Shaping a nanobody against Rpo4

A site that mixes charged side chains with nonpolar patches poses a chemical problem: a binder must cover the nonpolar surface without stranding charges away from water or a partner. Here that site spans helices and loops of Rpo4, a subunit of DNA-directed RNA polymerase from Staphylothermus marinus, and the binder is a nanobody.

Target sequence: MSRKPEFRVIETRLLSNPEALKLLSKAHSRIMEKEASAPFMIVKTLDYLKKFSKIDPDKAEEIRNILENYGLREESIVMLMNICPRNVDEARILLEYEERFIETKVVEEIVDKLKQYCRET

Starting nanobody: QVQLVESGGGLVQAGGSLRLSCAASERSSFISRMGWFRQAPGKEREFVAAISLLFGSTDYADSVKGRFTISRDNNKNTISLQMNSLKPEDTAVYYCAASYDVGPLTDPEDANHWGQGTQVTVSS

Folding the sequences together gives this model.
């Protein structure tokens, strides 16, 4: 039986798929330095994240910072990074959390920035 | 255990070309990046080039940019290094490296696996 952890959650942060992949990949690498194999759930989650992440994890922080400069909510940023919308119409669906109208020119800029980081497929 | 098998080294005149290849001994979704390092006698092992097996993004040392091209083959755990415009300064043992971490593979400490090395000698 364990006692209450010695830490408390101060803050949580929503992670996009590529950000989660980056963190889990590092943890997996550490496990593989000590163990012959990693826990099954880690392997399955990595398989999912590698299949569905559309942004290189190494570049994920960079594009997240760019999107934050537009004053977007965390939820919107994560949805944009996970989905990689290809046009303004797709992006507007993901921006519903903003509860405000964002000018089409700004939405176009957001889509153009994402295209520099998002892989096709 | 993953084993990396290198090929393609040799002797070539300055200005010439060589193509190195490296294959992992087994298919593993755990390998995220592969790349090349090199070591000349009496020097530390230094980064040359790396590629993400999943995303295809590449990194190059400044000394080889524009002359060397790293690529992935149809087998996801196989990479090649096309070396053009070779200089005597490129003479070294070239080592294939692989990493489980999705972060950059630009420091020898980032590698989880190493190949045995292949000699590249560039003569004047």
């Amino acid at each position: 039986m364990s006692r209450k952890p010695e830490f408390r959650v101060i803050e949580t942060r929503l992670l996009s798929n590529p950000e989660a992949l980056k963190l889990l990949s590092k943890a997996h690498s550490r496990i593989m330095e000590k163990e012959a194999s990693a826990p099954f759930m880690i392997v399955k989650t990595l398989d999912y994240l590698k299949k569905f992440s559309k942004i290189d994890p190494d570049k994920a922080e960079e594009i997240r910072n760019i999107l934050e400069n537009y004053g977007l909510r965390e939820e919107s940023i994560v949805m944009l990074m996970n989905i990689c919308p290809r046009n303004v119409d797709e992006a507007r669906i993901l921006l519903e959390y903003e509860e405000r109208f964002i000018e089409t020119k700004v939405v176009e800029e957001i889509v153009d920035k994402l295209k520099q980081y998002c892989r096709e497929t | 255990q993953v084993q990396l098998v290198e090929s393609g080294g040799g002797l070539v005149q300055a200005g010439g070309s060589l193509r190195l290849s490296c294959a992992a001994s087994e298919r593993s979704s755990f390998i995220s990046r592969m790349g090349w390092f090199r070591q000349a006698p009496g020097k530390e092992r230094e980064f040359v080039a790396a590629i993400s097996l999943l995303f295809g993004s590449t990194d190059y040392a400044d000394s080889v940019k524009g002359r060397f091209t790293i690529s992935r083959d149809n087998n996801k755990n196989t990479i090649s290094l096309q070396m053009n415009s070779l200089k005597p300064e490129d003479t070294a043992v070239y080592y294939c490296a692989a990493s489980y971490d999705v972060g950059p593979l630009t420091d020898p400490e980032d590698a989880n696996h190493w190949g045995q090395g292949t000699q590249v000698t560039v003569s004047s």

The structures and outcomes here all come from prediction, and none is measured. Numbering runs sequentially along each chain rather than by an antibody scheme. Each design makes replacements in the reference, the best binder so far, which is initially the starting nanobody.

What happens with F55L in CDR2 and G103K in CDR3? Computed binding goes down sharply, and no reliable pose emerges. In the reference, F55 lies against the target's S53, I55, D56, P57 and R119, while G103 grazes target D58. Leucine may fill the space poorly, or lysine may crowd the loop; the effects cannot be separated.

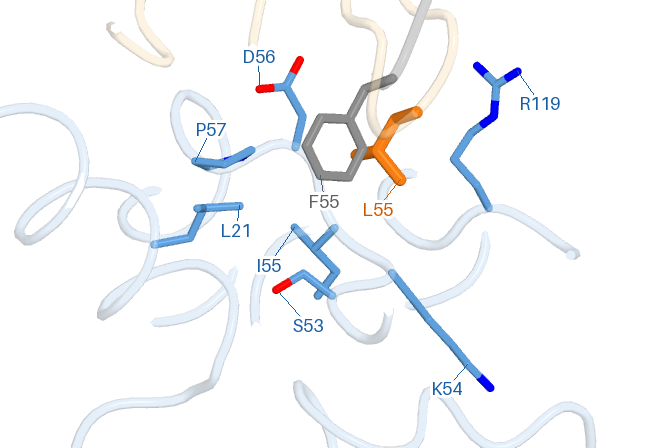
F55L beside target S53, I55, D56, P57 and R119, with the old side chain gray, the new one orange and target residues blue. These views use one predicted model apiece and draw its polar contacts as dashes; the text goes by what most predictions agree on, which may be fewer bonds.

How does L54F in CDR2 fare alongside P104Y in CDR3? The pair is expected to reduce affinity greatly, leaving the pose uncertain. Binder L54 normally rests on target K50 and R119, with a backbone hydrogen bond to R119, and binder P104 rests on target D58. Either new ring could be too bulky.

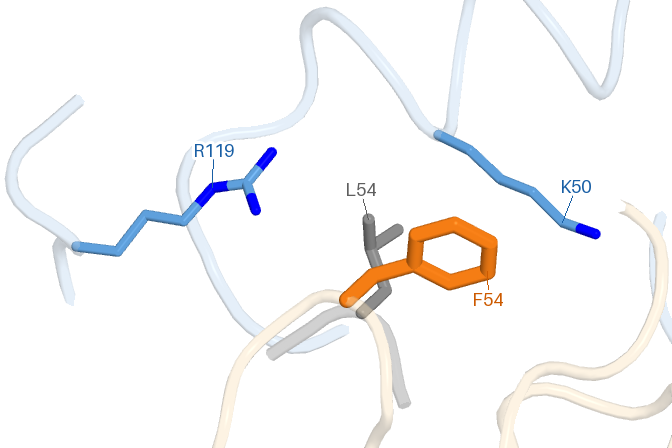
L54F with target K50 and R119.

What does G103P do? Computed binding goes down, without a dependable pose. The binder's glycine only brushes target D58, so its value may lie in backbone freedom, which proline restricts.

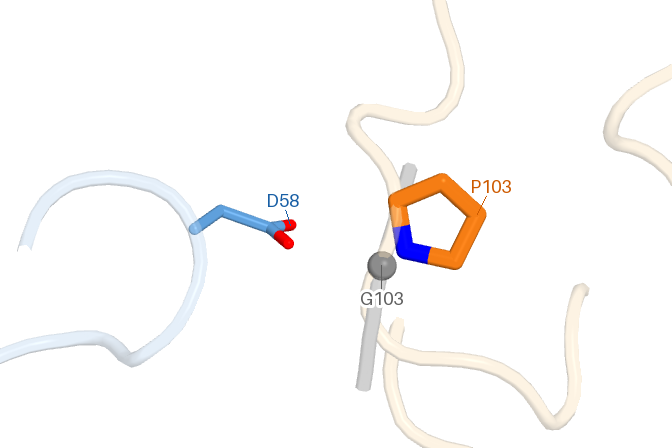
G103P near target D58.

What follows from Y100V in CDR3? Predicted affinity is essentially unchanged, and the reference stays. The tyrosine lies on target S29 and M32 and makes a backbone hydrogen bond to target S25; valine has no lasting contact. CDR1 also loses contacts, but binder D59 gains a salt bridge to target K59 and binder G103 a backbone hydrogen bond to target D58, perhaps compensating.

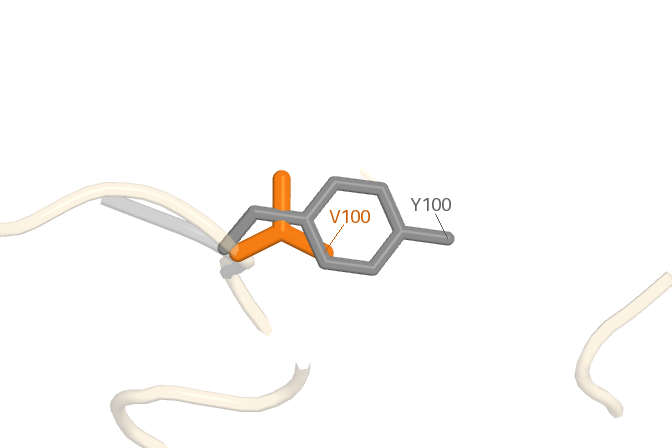
Y100V, with the old binder laid onto the new pose and no target residue near enough to draw.

What comes of R33D in CDR1? A large drop in computed binding follows, and the binder cannot be placed with confidence. R33 forms a salt bridge with target D58, so aspartate probably turns attraction into repulsion.

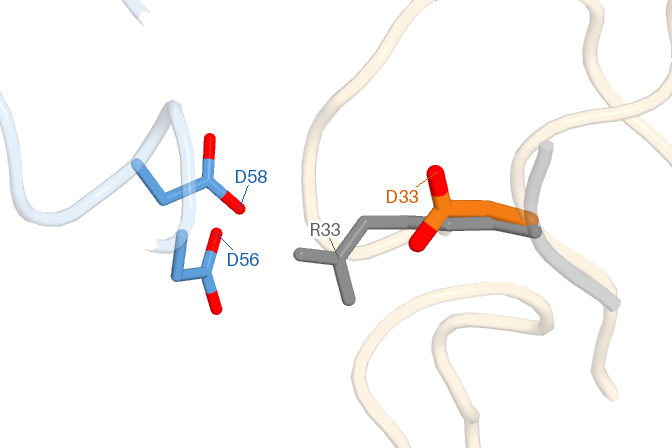
R33D with target D56 and D58.

How does S32M in CDR1 fare? It is expected to enhance affinity greatly and becomes the reference. Serine scarcely reaches target S25 and K50, whereas methionine settles against K50, plausibly along the lysine's nonpolar stem. Binder F30 also gains contact with target L46, although binder P104 leaves target D58.

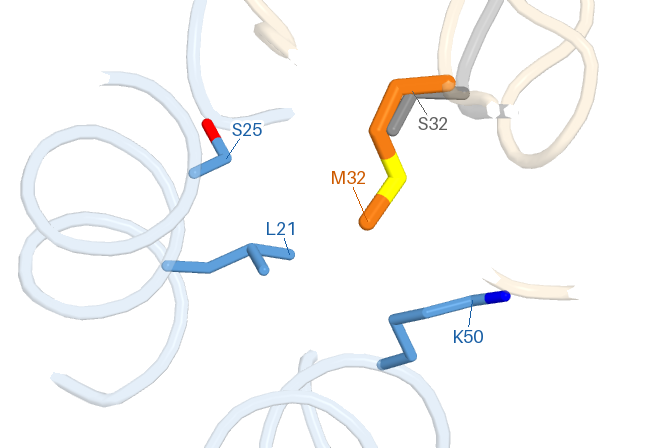
S32M with target L21, S25 and K50.

What is the effect of L54I? Computed binding goes down steeply. Leucine rests on target K50 and R119; isoleucine keeps K50 but meets R119 through a backbone hydrogen bond. Despite some new contacts elsewhere, binder V102 loses its packing against target L21 and S25, and binder N112 its hydrogen bond to the target S29 backbone. In this setting, branching near the backbone may shift the fit.

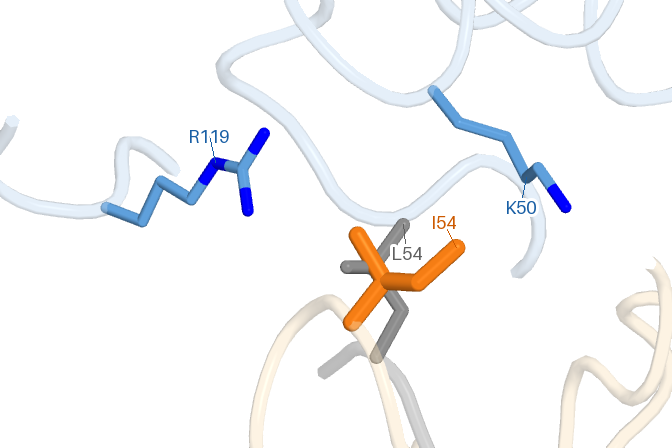
L54I with target K50 and R119.

What about R33Y? This replacement is expected to reduce affinity. The salt bridge to target D58 disappears and tyrosine finds no stable partner, though binder P104 returns to D58. Together with R33D, this suggests the position needs a positive charge.

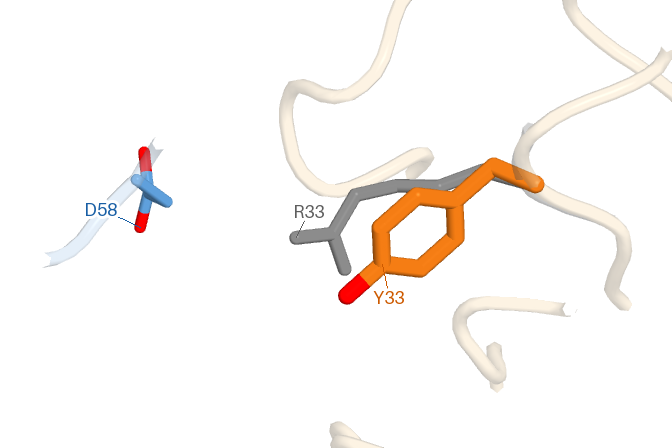
R33Y near target D58.

How does D101N in CDR3 turn out? Computed binding goes far down, with no trustworthy pose. Binder D101 lies against target K26 and forms a salt bridge with it. Asparagine is similar in size but neutral, pointing to lost charge as the likely cause.

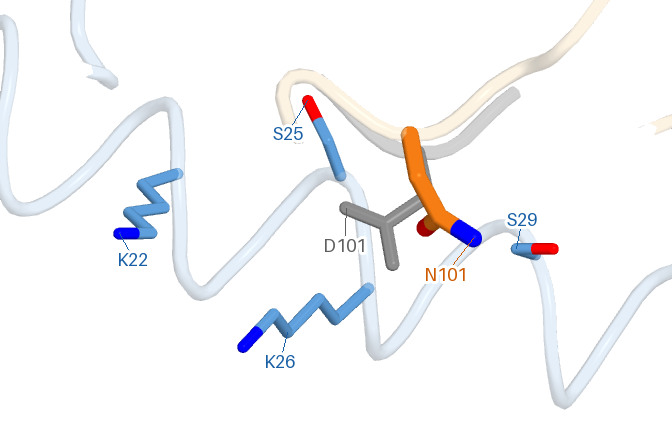
D101N with target K22, S25, K26 and S29.

What does Y100F bring? It is expected to reduce affinity markedly. Tyrosine now covers target H28, S29 and M32, while phenylalanine only skims target S25 and S29. New polar contacts form, but binder F30 loses target L46, and binder V102 loses target L21 and its backbone bond to S25. Since valine is tolerated in the starting nanobody, the hydroxyl is not always essential; its role may depend on the pose.

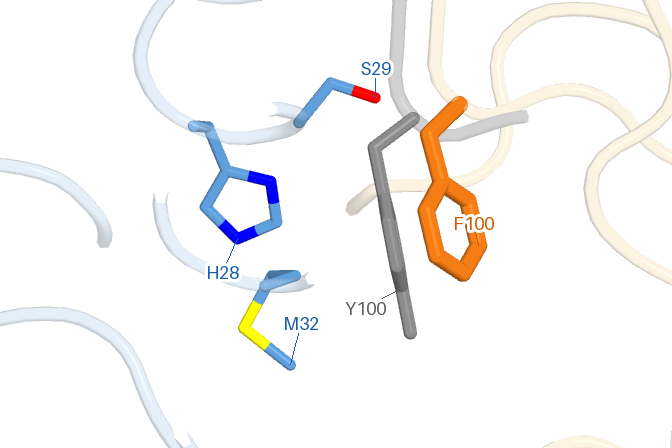
Y100F with target H28, S29 and M32.

What happens when S52N and L54I are combined in CDR2? Computed binding goes up, and both enter the reference. Binder S52 has no persistent contact, and asparagine just grazes target D56. Isoleucine again rests on target K50 and bonds through the backbone to R119, while binder F55 gains target S53. Because L54I alone fares badly, N52 appears to make the difference in this pairing, though its faint contact does not explain how.

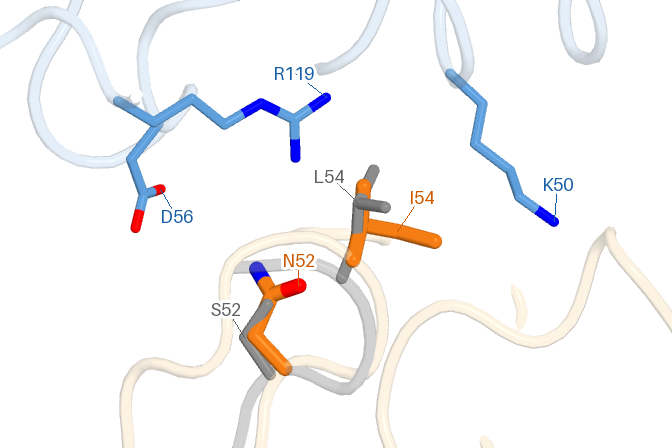
S52N and L54I with target K50, D56 and R119.

How do S29L in CDR1 and I54P fare together? They are expected to reduce affinity substantially. Binder position 29 keeps its backbone bond to target K50, and position 54 keeps its contacts with target K50 and R119. Farther off, binder V102 loses target L21 and binder N112 loses its bond to the target S29 backbone. Either replacement might be displacing CDR3.

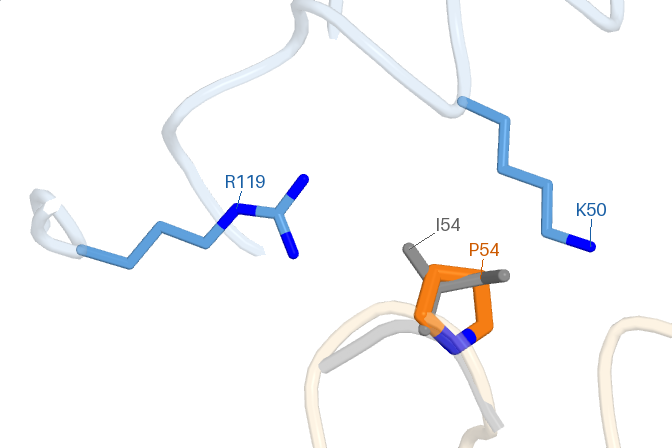
I54P with target K50 and R119.

What results from V102H in CDR3? Computed binding goes down heavily, and the pose becomes unreliable. Valine nestles among target L21, K22, S25 and P57, with a backbone hydrogen bond to S25. Histidine is probably too large and polar for that space.

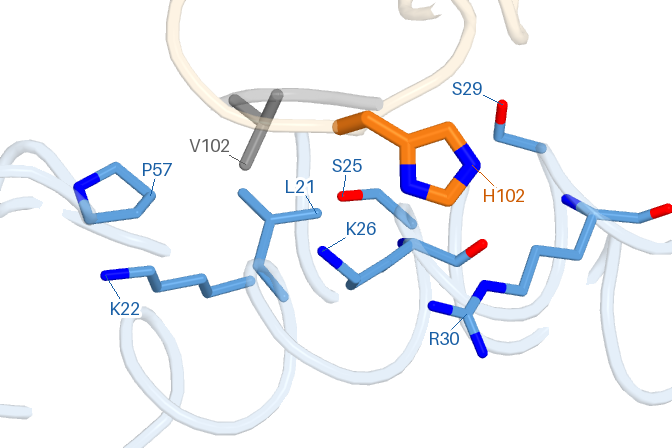
V102H laid onto the earlier design's pose, with target L21, K22, S25 and P57.

What do M32D and P104R do together? Affinity is expected to fall. Binder M32, now lying on target S25 and K50, gives way to an aspartate that forms a salt bridge with K50. Proline rests on target D58 in this reference, but arginine hardly reaches it. Binder F30 loses target L46 and D47, and binder I54 loses target K50. The lost packing may outweigh the new charge pair, though neither replacement can be blamed alone.

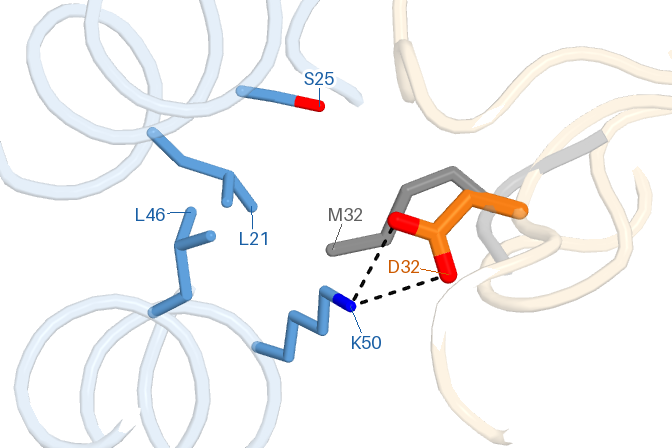
M32D with target L21, S25, L46 and K50.

What is the outcome of F30L in CDR1? Computed binding goes up, making this the reference. Leucine touches the same target residues as phenylalanine: H28, V43, L46 and D47. The contacts therefore leave the gain unexplained, although a smaller, flexible side chain may sit more comfortably between these helices.

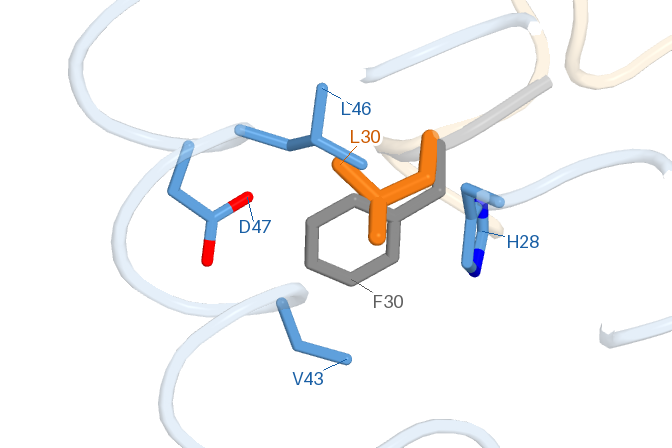
F30L with target H28, V43, L46 and D47.

How does F55L fare with Y100N? The combination is expected to reduce affinity severely, and no convincing pose forms. It removes the binder ring lying on target L21, S53, I55, D56, P57 and R119, and the one covering target H28, S29 and M32. Both designs containing F55L fare badly, which casts suspicion on it without isolating it.

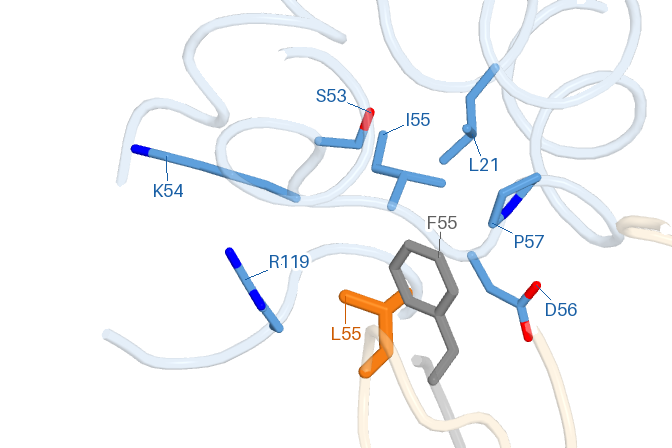
F55L with target L21, S53, I55, D56, P57 and R119.

What does D101Q do? Computed binding goes down. Glutamine keeps the aspartate's contact with target K26 and adds target S29, but is uncharged. As with D101N, the likely cost is weaker attraction to the lysine, even though this reference shows no steady salt bridge there.

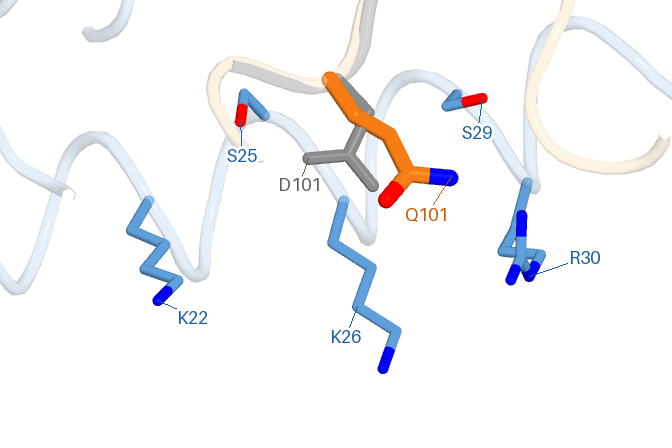
D101Q with target K22, S25, K26 and S29.

The best design overall carries F30L, S32M, S52N and L54I. Its interface is confidently modelled, and it is expected to bind far more strongly than the starting nanobody.

Final sequence: QVQLVESGGGLVQAGGSLRLSCAASERSSLIMRMGWFRQAPGKEREFVAAINLIFGSTDYADSVKGRFTISRDNNKNTISLQMNSLKPEDTAVYYCAASYDVGPLTDPEDANHWGQGTQVTVSS

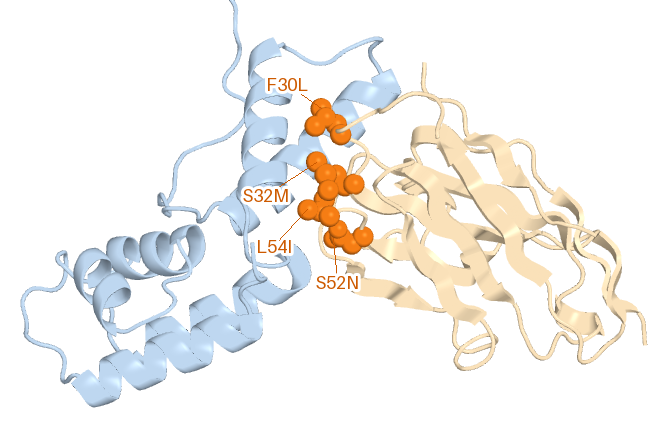
The whole final complex, with the target pale blue, the binder pale orange and side chains that differ from the start as orange spheres.

The predictions favor nonpolar packing flanked by matched charges. On the binder, that means leucine at 30 against target H28, V43, L46 and D47, a compact valine at 102 near target L21 and P57, and probably phenylalanine at 55 over the target loop around I55. Methionine at 32 gives the largest predicted step, although it has no steady contact in the final model. Tyrosine at 100 suits target H28, S29 and M32, and isoleucine at 54 is favored only alongside N52. Binder R33 should stay positive opposite target D58, and binder D101 negative beside target K26. The predictions disfavor removing those charges, putting histidine at 102 or phenylalanine at 100, and stiffening the binder's G103 with proline.